# Fitting a minibinder to 4-carboxymuconolactone decarboxylase

This site on bacterial 4-carboxymuconolactone decarboxylase poses a mixed chemical problem. Small nonpolar patches lie among charges of both signs, beside loops with exposed backbone, so a binder must cover the greasy parts while satisfying the polar ones.

Target sequence: MSEENRRAAGEAMFERVYGAVVPVPPPEKRDTFVNGTIDHLFGEIWTRDVLDIRSRRLLILGAVLALGEVGIQEVQLRAALANGELTSDEAREILVFMVNYIGYPRASSFQQVLNRVLSDRE

The starting binder has 89 residues and faces the site with its third and fourth helices.

Starting sequence: SKEAEELLRELAEKAKGDKKIFSLLKKAVEEARKGNFDMARRYFFEFLDEAIKAKFKGEVVLQNKAYKKLRKLNNNPEAVERIYEEVNQ

Predicted starting complex, target first:
């Protein structure tokens, strides 16, 4: 895959995964970190079909729940719901399941995110 | 939206030859008819993932551009149902 094709694939995949919530960064605002994210994470890793997008989303949700990164939890959850990857009941089930692996303090933080996201949903 | 509906029609026509893929669209329509819009979007997501991959095999950029257009129909079950009925005849 050429560098130009990798960049285009990365931009398109970013849009696929997050575009319902977060715009693709404009080219003039891309530093080395953002370019690496677009070109490698999205252009080379998310584009692999060994795991589908929903499976990768669920893995990331598990990771950011464990890390306690509530802002990232919200972006992931809103994107998953908007894309149809998860139902509201499946989103609630993530809390019920994950409290057993991450403990109540971090699960309570996620519960606040979940409640806000679901109450905003139309 | 007109462009999204045309693309959905093309995907559904191509998917008629694959009973597994076409049944996902049918399930999305059936759930929407019951008022189960979360499940309808869930099946529509699965349909789009399979149908777009089939139509644009090996063309990741085209696949994801198609998905961007078609995601606009996630909250328009009436359009999805109309197109399904037209194709399913």
């Amino acid at each position: 895959m050429s560098e130009e094709n990798r960049r285009a694939a990365g931009e398109a995949m970013f849009e696929r995964v997050y575009g319902a919530v977060v715009p693709v960064p404009p080219p003039e605002k891309r530093d080395t970190f953002v370019n690496g994210t677009i070109d490698h994470l999205f252009g080379e890793i998310w584009t692999r079909d060994v795991l589908d997008i929903r499976s990768r989303r669920l893995l990331i949700l598990g990771a950011v729940l464990a890390l306690g990164e509530v802002g990232i939890q919200e972006v992931q959850l809103r994107a998953a719901l908007a894309n149809g990857e998860l139902t509201s009941d499946e989103a609630r089930e993530i809390l019920v399941f994950m409290v057993n692996y991450i403990g109540y303090p971090r699960a309570s933080s996620f519960q606040q995110v979940l409640n806000r996201v679901l109450s905003d949903r139309e | 939206s007109k462009e999204a509906e045309e693309l959905l029609r093309e995907l559904a026509e191509k998917a008629k030859g694959d009973k597994k893929i076409f049944s996902l669209l049918k399930k999305a329509v059936e759930e929407a008819r019951k008022g189960n819009f979360d499940m309808a979007r869930r099946y529509f997501f699965e349909f789009l993932d399979e149908a777009i991959k089939a139509k644009f095999k090996g063309e990741v950029v085209l696949q994801n551009k198609a998905y961007k257009k078609l995601r606009k129909l996630n909250n328009n079950p009436e359009a999805v149902e109309r197109i399904y009925e037209e194709v399913n005849q």

Every structure and outcome here is computed, and none has been checked by experiment. Each mutant changes the running best binder and is compared with it.

## Helix 3 and the target's loops

What happens on changing phenylalanine 45 to leucine and lysine 68 to tyrosine?

Prediction: The mutant comes out far behind the starting design. Phe45, on helix 3, originally rests against the target's Gly84 and Glu85, and Lys68, on helix 4, against its Glu15. With one ring removed and another replacing a positive charge, no reliable binding arrangement emerges, and neither change can be singled out.

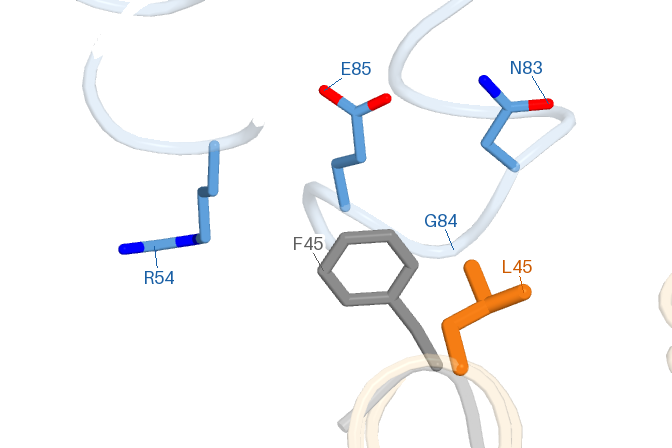
Phenylalanine 45 to leucine, overlaid on the earlier pose, with the old side chain gray, the new one orange and target residues, including Gly84 and Glu85, blue. Dashes in these pictures mark polar contacts in a single prediction; the text follows the consensus of the predictions, so the two can differ.

What about aspartate 38 to serine with lysine 68 to histidine?

Prediction: This pair also falls far behind. Asp38, on helix 3, starts with hydrogen bonds to the target's Ser88 and a salt bridge to its Arg121. Giving up charge on both helices may be why the mutant cannot be placed with confidence.

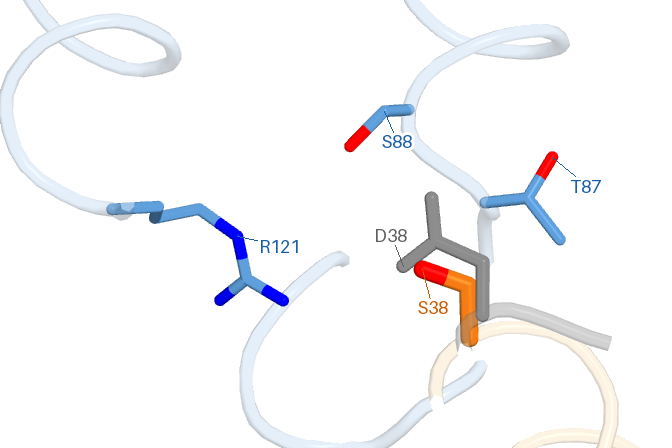
Aspartate 38 to serine beside the target's Thr87, Ser88 and Arg121.

How does arginine 41 to glutamine fare alone?

Prediction: It comes out far ahead and becomes the running best. Arg41, on helix 3, holds a positive charge near the target's Arg121. Neutral Gln41 instead hydrogen-bonds to the backbone of the target's Leu81 and touches its Gly84. Relief from repulsion, with these new contacts, seems to outweigh the loss of Asp38's hydrogen bonds and salt bridge.

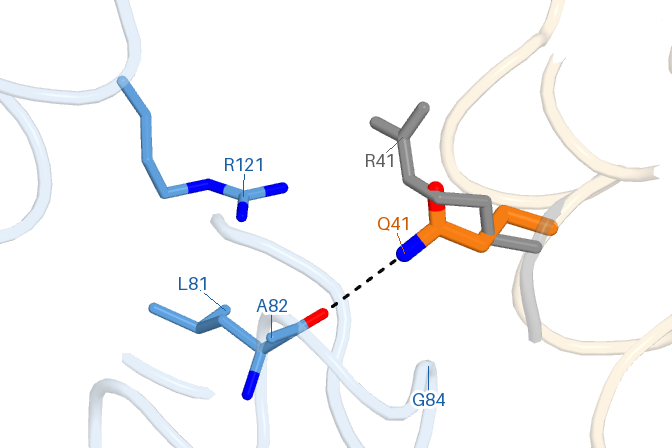
Arginine 41 to glutamine near the target's Leu81, Gly84 and Arg121.

## Around the target's Arg16 and Asn83

What does tyrosine 67 to tryptophan do?

Prediction: The two designs finish about level, so tyrosine stays. Tyr67, on helix 4, lies against the target's Arg16 and hydrogen-bonds to its Asn83. Tryptophan touches both without that bond, and its broader ring may make up the difference.

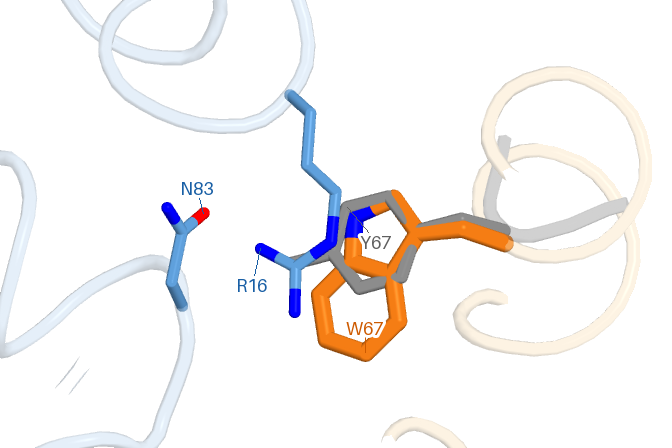
Tyrosine 67 to tryptophan beside the target's Arg16 and Asn83.

And phenylalanine 45 to asparagine?

Prediction: This mutant comes out behind. The phenyl ring covers the target's Asn83 and Gly84, whereas the smaller amide reaches only Gly84. The binder's Gln41 and Tyr67 also lose hydrogen bonds, suggesting a looser fit along the loop in this version of the binder.

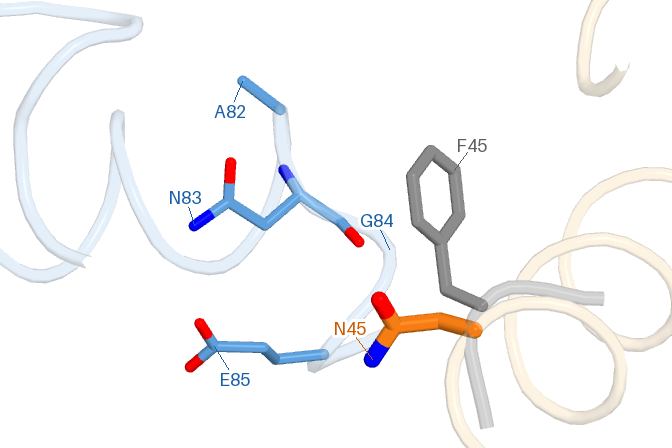
Phenylalanine 45 to asparagine at the target's Asn83 and Gly84.

What follows from aspartate 49 to glutamine with tyrosine 67 to tryptophan?

Prediction: Together they land behind the running best. Asp49, on helix 3, forms a salt bridge with the target's Arg16, which neutral glutamine only grazes. Trp67 again lacks tyrosine's hydrogen bond, but since that change alone makes little difference, the lost charge pair is the likelier cause.

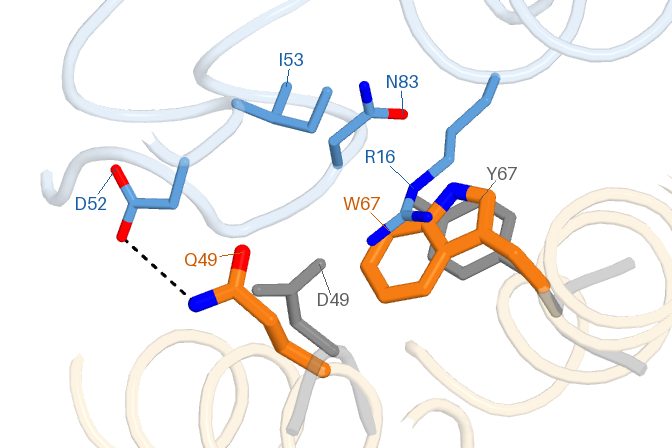
Aspartate 49 to glutamine and tyrosine 67 to tryptophan around the target's Arg16, Asp52 and Asn83.

## Along helix 4

How do valine 60 to proline and asparagine 64 to arginine fare?

Prediction: They come out far behind. Val60 touches the target's Ala9, Met13 and Thr47, while Pro60 here meets its Ala8 and Ala9. Arg64 replaces a hydrogen bond to the target's Glu15 with a salt bridge, but the binder's Arg42 and Phe45 lose packing. The new charge pair may come at the expense of fit elsewhere.

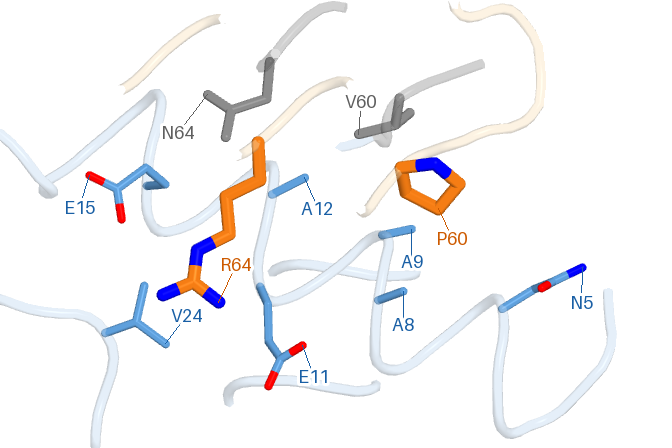
Valine 60 to proline and asparagine 64 to arginine along the target's Ala8, Ala9, Ala12 and Glu15.

What if valine 60 to proline comes with asparagine 74 to leucine?

Prediction: This mutant comes out ahead, and both changes carry forward. Pro60 keeps valine's contacts with the target's Ala9, Met13 and Thr47. Leu74 settles against the target's Asn83, where Asn74 has no steady partner. The added packing may help, and Arg64 now looks the likelier burden in the previous mutant, though none of these changes is tested alone.

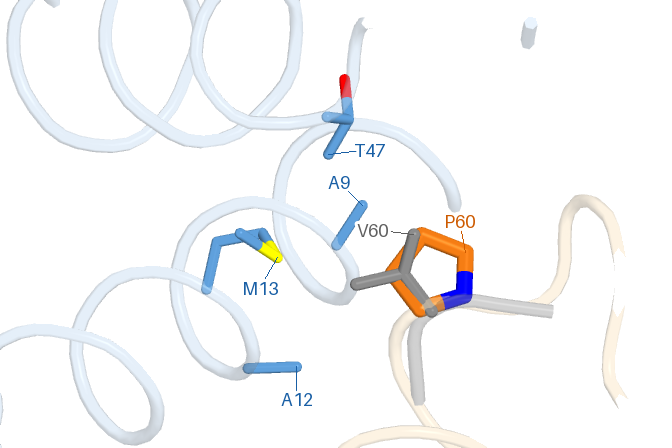
Valine 60 to proline among the target's Ala9, Met13 and Thr47.

What comes of glutamine 63 to tyrosine?

Prediction: The design drops far behind. Gln63 only brushes the target's Arg16, yet tyrosine leaves no dependable model of the complex. The ring may be too bulky, but the contacts do not explain the result.

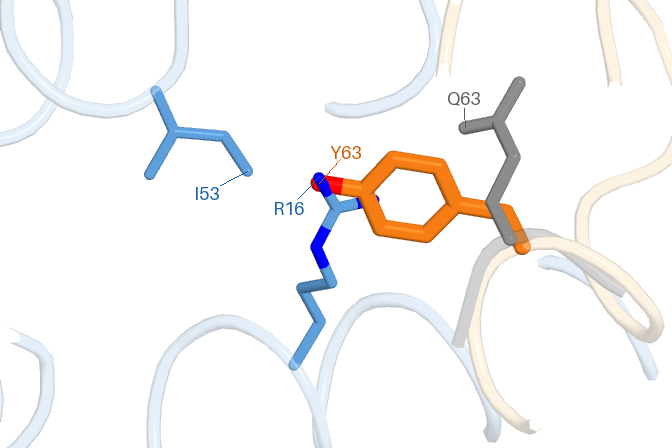
Glutamine 63 to tyrosine, overlaid on the earlier pose, near the target's Arg16 and Ile53.

And asparagine 64 to isoleucine?

Prediction: It too ends far behind. Asn64 fits against the target's Ala12 and hydrogen-bonds to its Glu15. Isoleucine's branched, nonpolar side chain cannot make that bond, which may be why the binder finds no convincing position.

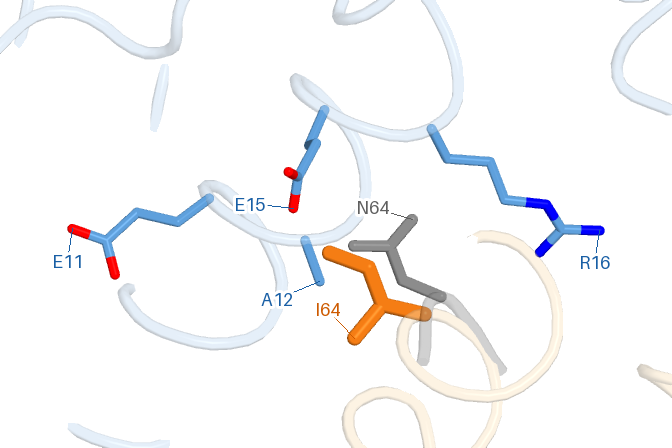
Asparagine 64 to isoleucine, overlaid on the earlier pose, by the target's Ala12 and Glu15.

## The target's Asn83 loop and its surroundings

What results from phenylalanine 45 to asparagine with leucine 73 to phenylalanine?

Prediction: The pair comes out ahead and joins the running best. Asn45 touches the target's Asn83, Gly84 and Glu85, just as the ring does, while position 73 on helix 4 has no steady target contact before or after. These contacts do not explain the gain. Since Asn45 alone falls behind in an earlier binder, its value may depend on Phe73, Pro60 or Leu74.

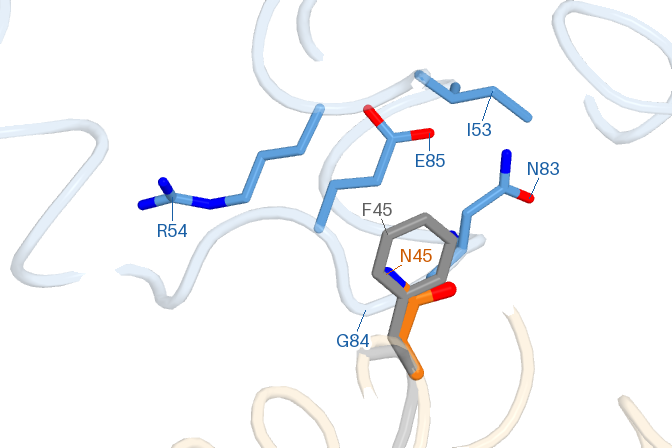
Phenylalanine 45 to asparagine against the target's Asn83, Gly84 and Glu85.

Where do arginine 42 to leucine and lysine 53 to leucine leave the design?

Prediction: They put it far behind. Arg42, on helix 3, lies against the target's Thr87 and forms a salt bridge with its Glu90, despite the target's Arg54 nearby. Lys53, on the same helix, scarcely reaches the target's Asp49. No trustworthy complex emerges, plausibly because the bridge is gone, though both charges are removed together.

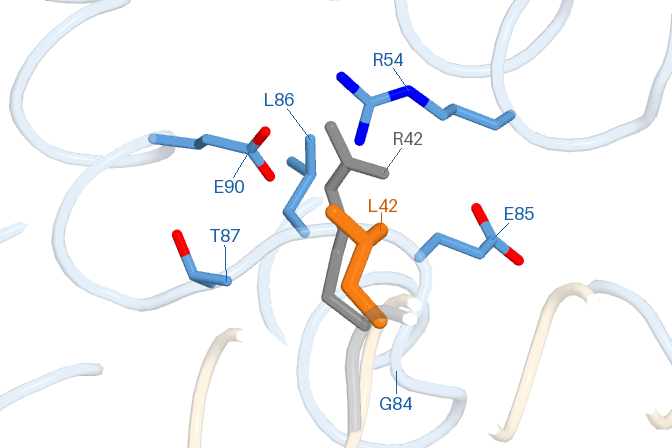
Arginine 42 to leucine near the target's Arg54, Thr87 and Glu90.

How about asparagine 45 to glutamine with arginine 71 to glutamine?

Prediction: This mutant trails far behind. Arg71, on helix 4, hydrogen-bonds to the target's Asn83 and Ala82 backbone, whereas the shorter Gln71 hardly reaches Asn83. Gln45 keeps the target's Gly84 and Glu85 but loses Asn83, as does the binder's Leu74. A poorer fit around that residue probably contributes.

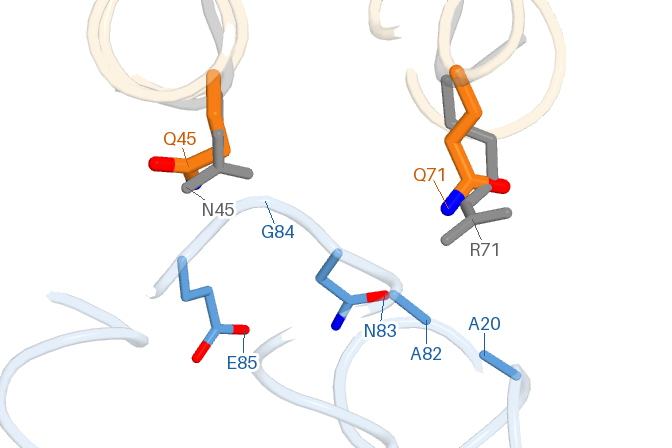
Asparagine 45 to glutamine and arginine 71 to glutamine around the target's Ala82, Asn83 and Gly84.

What do aspartate 49 to tyrosine and tyrosine 67 to asparagine do together?

Prediction: They come out far behind. In the running best, the target's Arg16 has both a counter-charge in Asp49 and a ring to lean on in Tyr67. Replacing both partners may explain why the mutant has no well-defined placement.

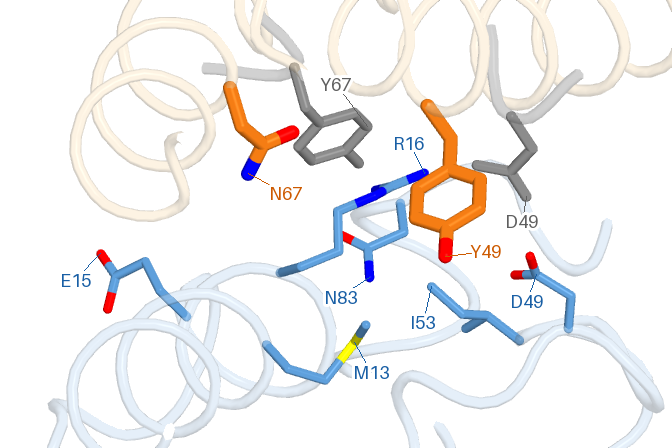
Aspartate 49 to tyrosine and tyrosine 67 to asparagine near the target's Arg16 and Asn83.

And asparagine 45 to arginine with arginine 71 to serine?

Prediction: Again the mutant is far behind. Serine is probably too short for Arg71's hydrogen bonds to the target's Ala82 and Asn83, and arginine may crowd the loop where Asn45 sits. The modelled complex is too uncertain to confirm either idea.

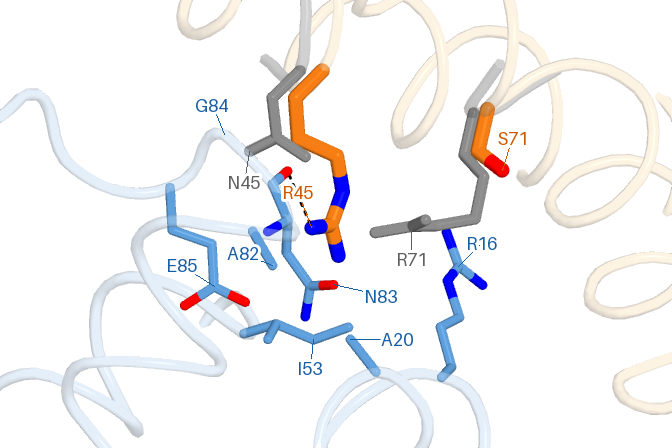
Asparagine 45 to arginine and arginine 71 to serine by the target's Ala82, Asn83 and Glu85.

## Across both binder helices

What happens with arginine 42 to phenylalanine and proline 60 to valine?

Prediction: The pair finishes far behind, with no reliable position on the target. Valine makes the same contacts as Pro60 in an earlier design, so suspicion falls on Phe42, which cannot form arginine's salt bridge with the target's Glu90. Neither change is isolated, however.

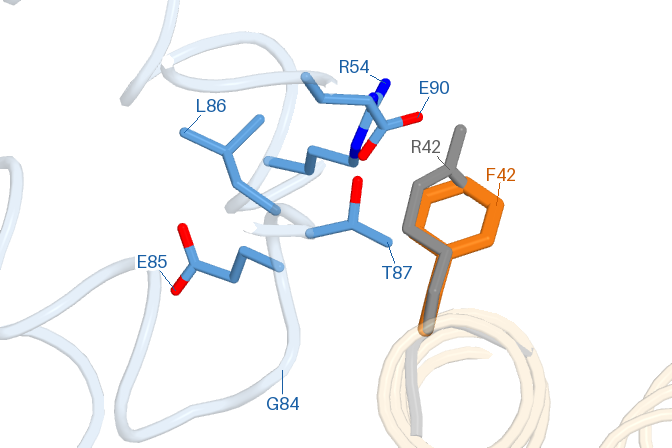
Arginine 42 to phenylalanine, overlaid on the earlier pose, near the target's Arg54, Thr87 and Glu90.

How do methionine 39 to aspartate and lysine 68 to serine fare?

Prediction: They fall far behind. Met39, on helix 3, rests on the target's Thr87, while Asp39 finds no lasting partner. Ser68 still touches the target's Glu15 and bonds to its Arg16 backbone, but lacks lysine's salt bridge to Glu15. The binder shifts, suggesting that one or both original residues help hold it in register.

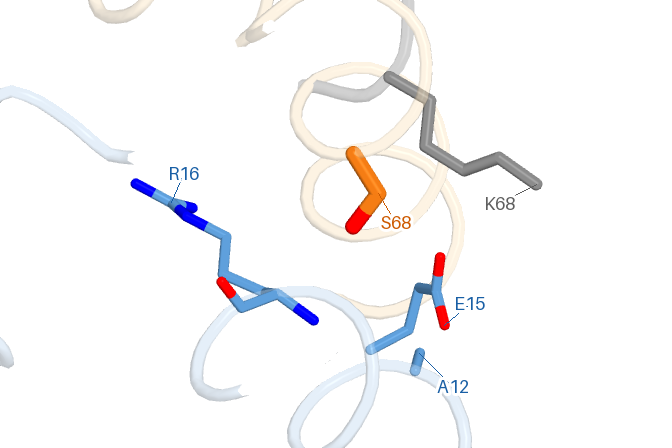
Lysine 68 to serine beside the target's Ala12, Glu15 and Arg16.

What about glutamine 41 to arginine with tyrosine 67 to arginine?

Prediction: This combination comes out far behind. Gln41 by now only skims the target's Gly84, and Tyr67 lies on its Arg16. Both arginines hydrogen-bond to target backbone, but Arg41 sits near the target's Arg121 and Arg67 near its Arg16. Repulsion, along with lost packing at the binder's Pro60, probably outweighs those bonds.

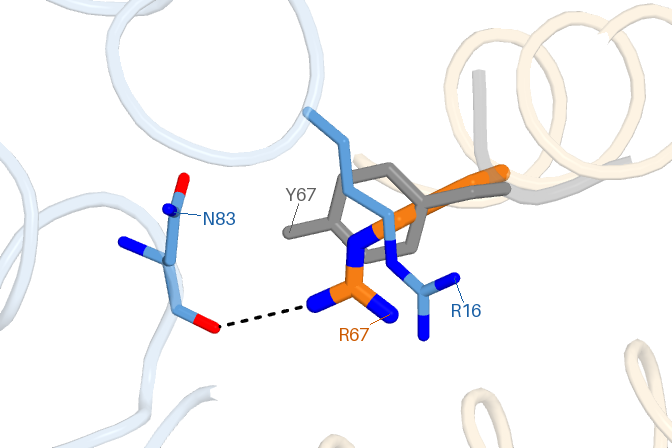
Tyrosine 67 to arginine beside the target's Arg16 and Asn83.

What comes of asparagine 64 to tyrosine with leucine 74 to lysine?

Prediction: The mutant lands far behind. Tyr64 touches the target's Ala12 and Glu15 without asparagine's hydrogen bond, and Lys74 only grazes the target's Asn83, where leucine packs. The binder's Tyr67 hydrogen bond and Lys68 salt bridge also disappear, suggesting that helix 4 sits less snugly.

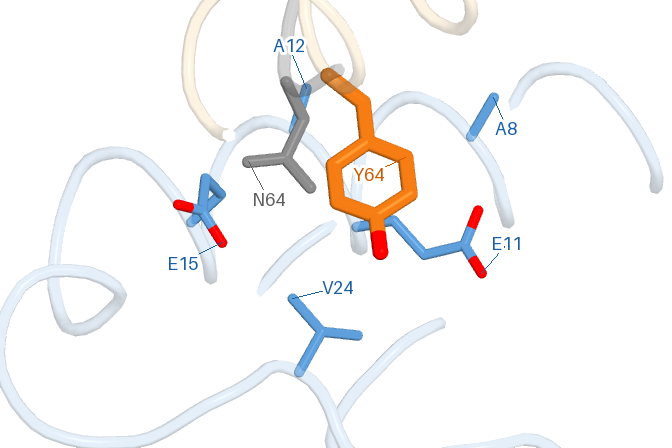
Asparagine 64 to tyrosine near the target's Ala12 and Glu15, with the old binder overlaid on the new pose.

## The whole interface

The best design carries arginine 41 to glutamine, phenylalanine 45 to asparagine, valine 60 to proline, leucine 73 to phenylalanine and asparagine 74 to leucine. It comes out far ahead of the start in the prediction, with a confidently modelled interface.

Final sequence: SKEAEELLRELAEKAKGDKKIFSLLKKAVEEARKGNFDMAQRYFNEFLDEAIKAKFKGEPVLQNKAYKKLRKFLNNPEAVERIYEEVNQ

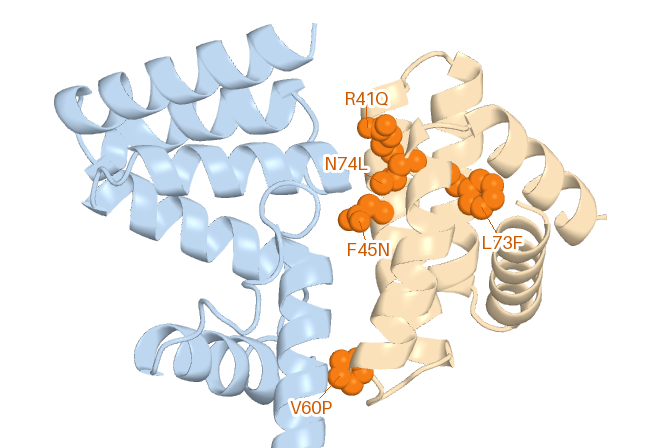
The final complex, with the target pale blue, the binder pale orange and side chains that differ from the start as orange spheres.

On helix 3, the predictions favor a neutral residue at position 41, near the target's Arg121, and an acid at 49 for its Arg16. These are the clearest lessons, since most others rest on paired changes. They also favor Arg42 facing the target's Glu90, with Asp38 and Met39 against its Thr87. Position 45 does best covering the target's Asn83 loop, with phenylalanine or asparagine depending on the rest of the binder.

On helix 4, they favor a compact nonpolar residue at 60 for the target's Ala9 and Met13, and a small amide at 64 and a positive charge at 68 for its Glu15. An aromatic ring at 67, a long hydrogen-bond donor at 71 and leucine at 74 surround the target's Asn83.

The predictions argue against adding positive charge beside the target's arginines, placing bulky side chains at 63 or 64, and removing the binder's partners for the target's Glu15, Arg16 and Glu90.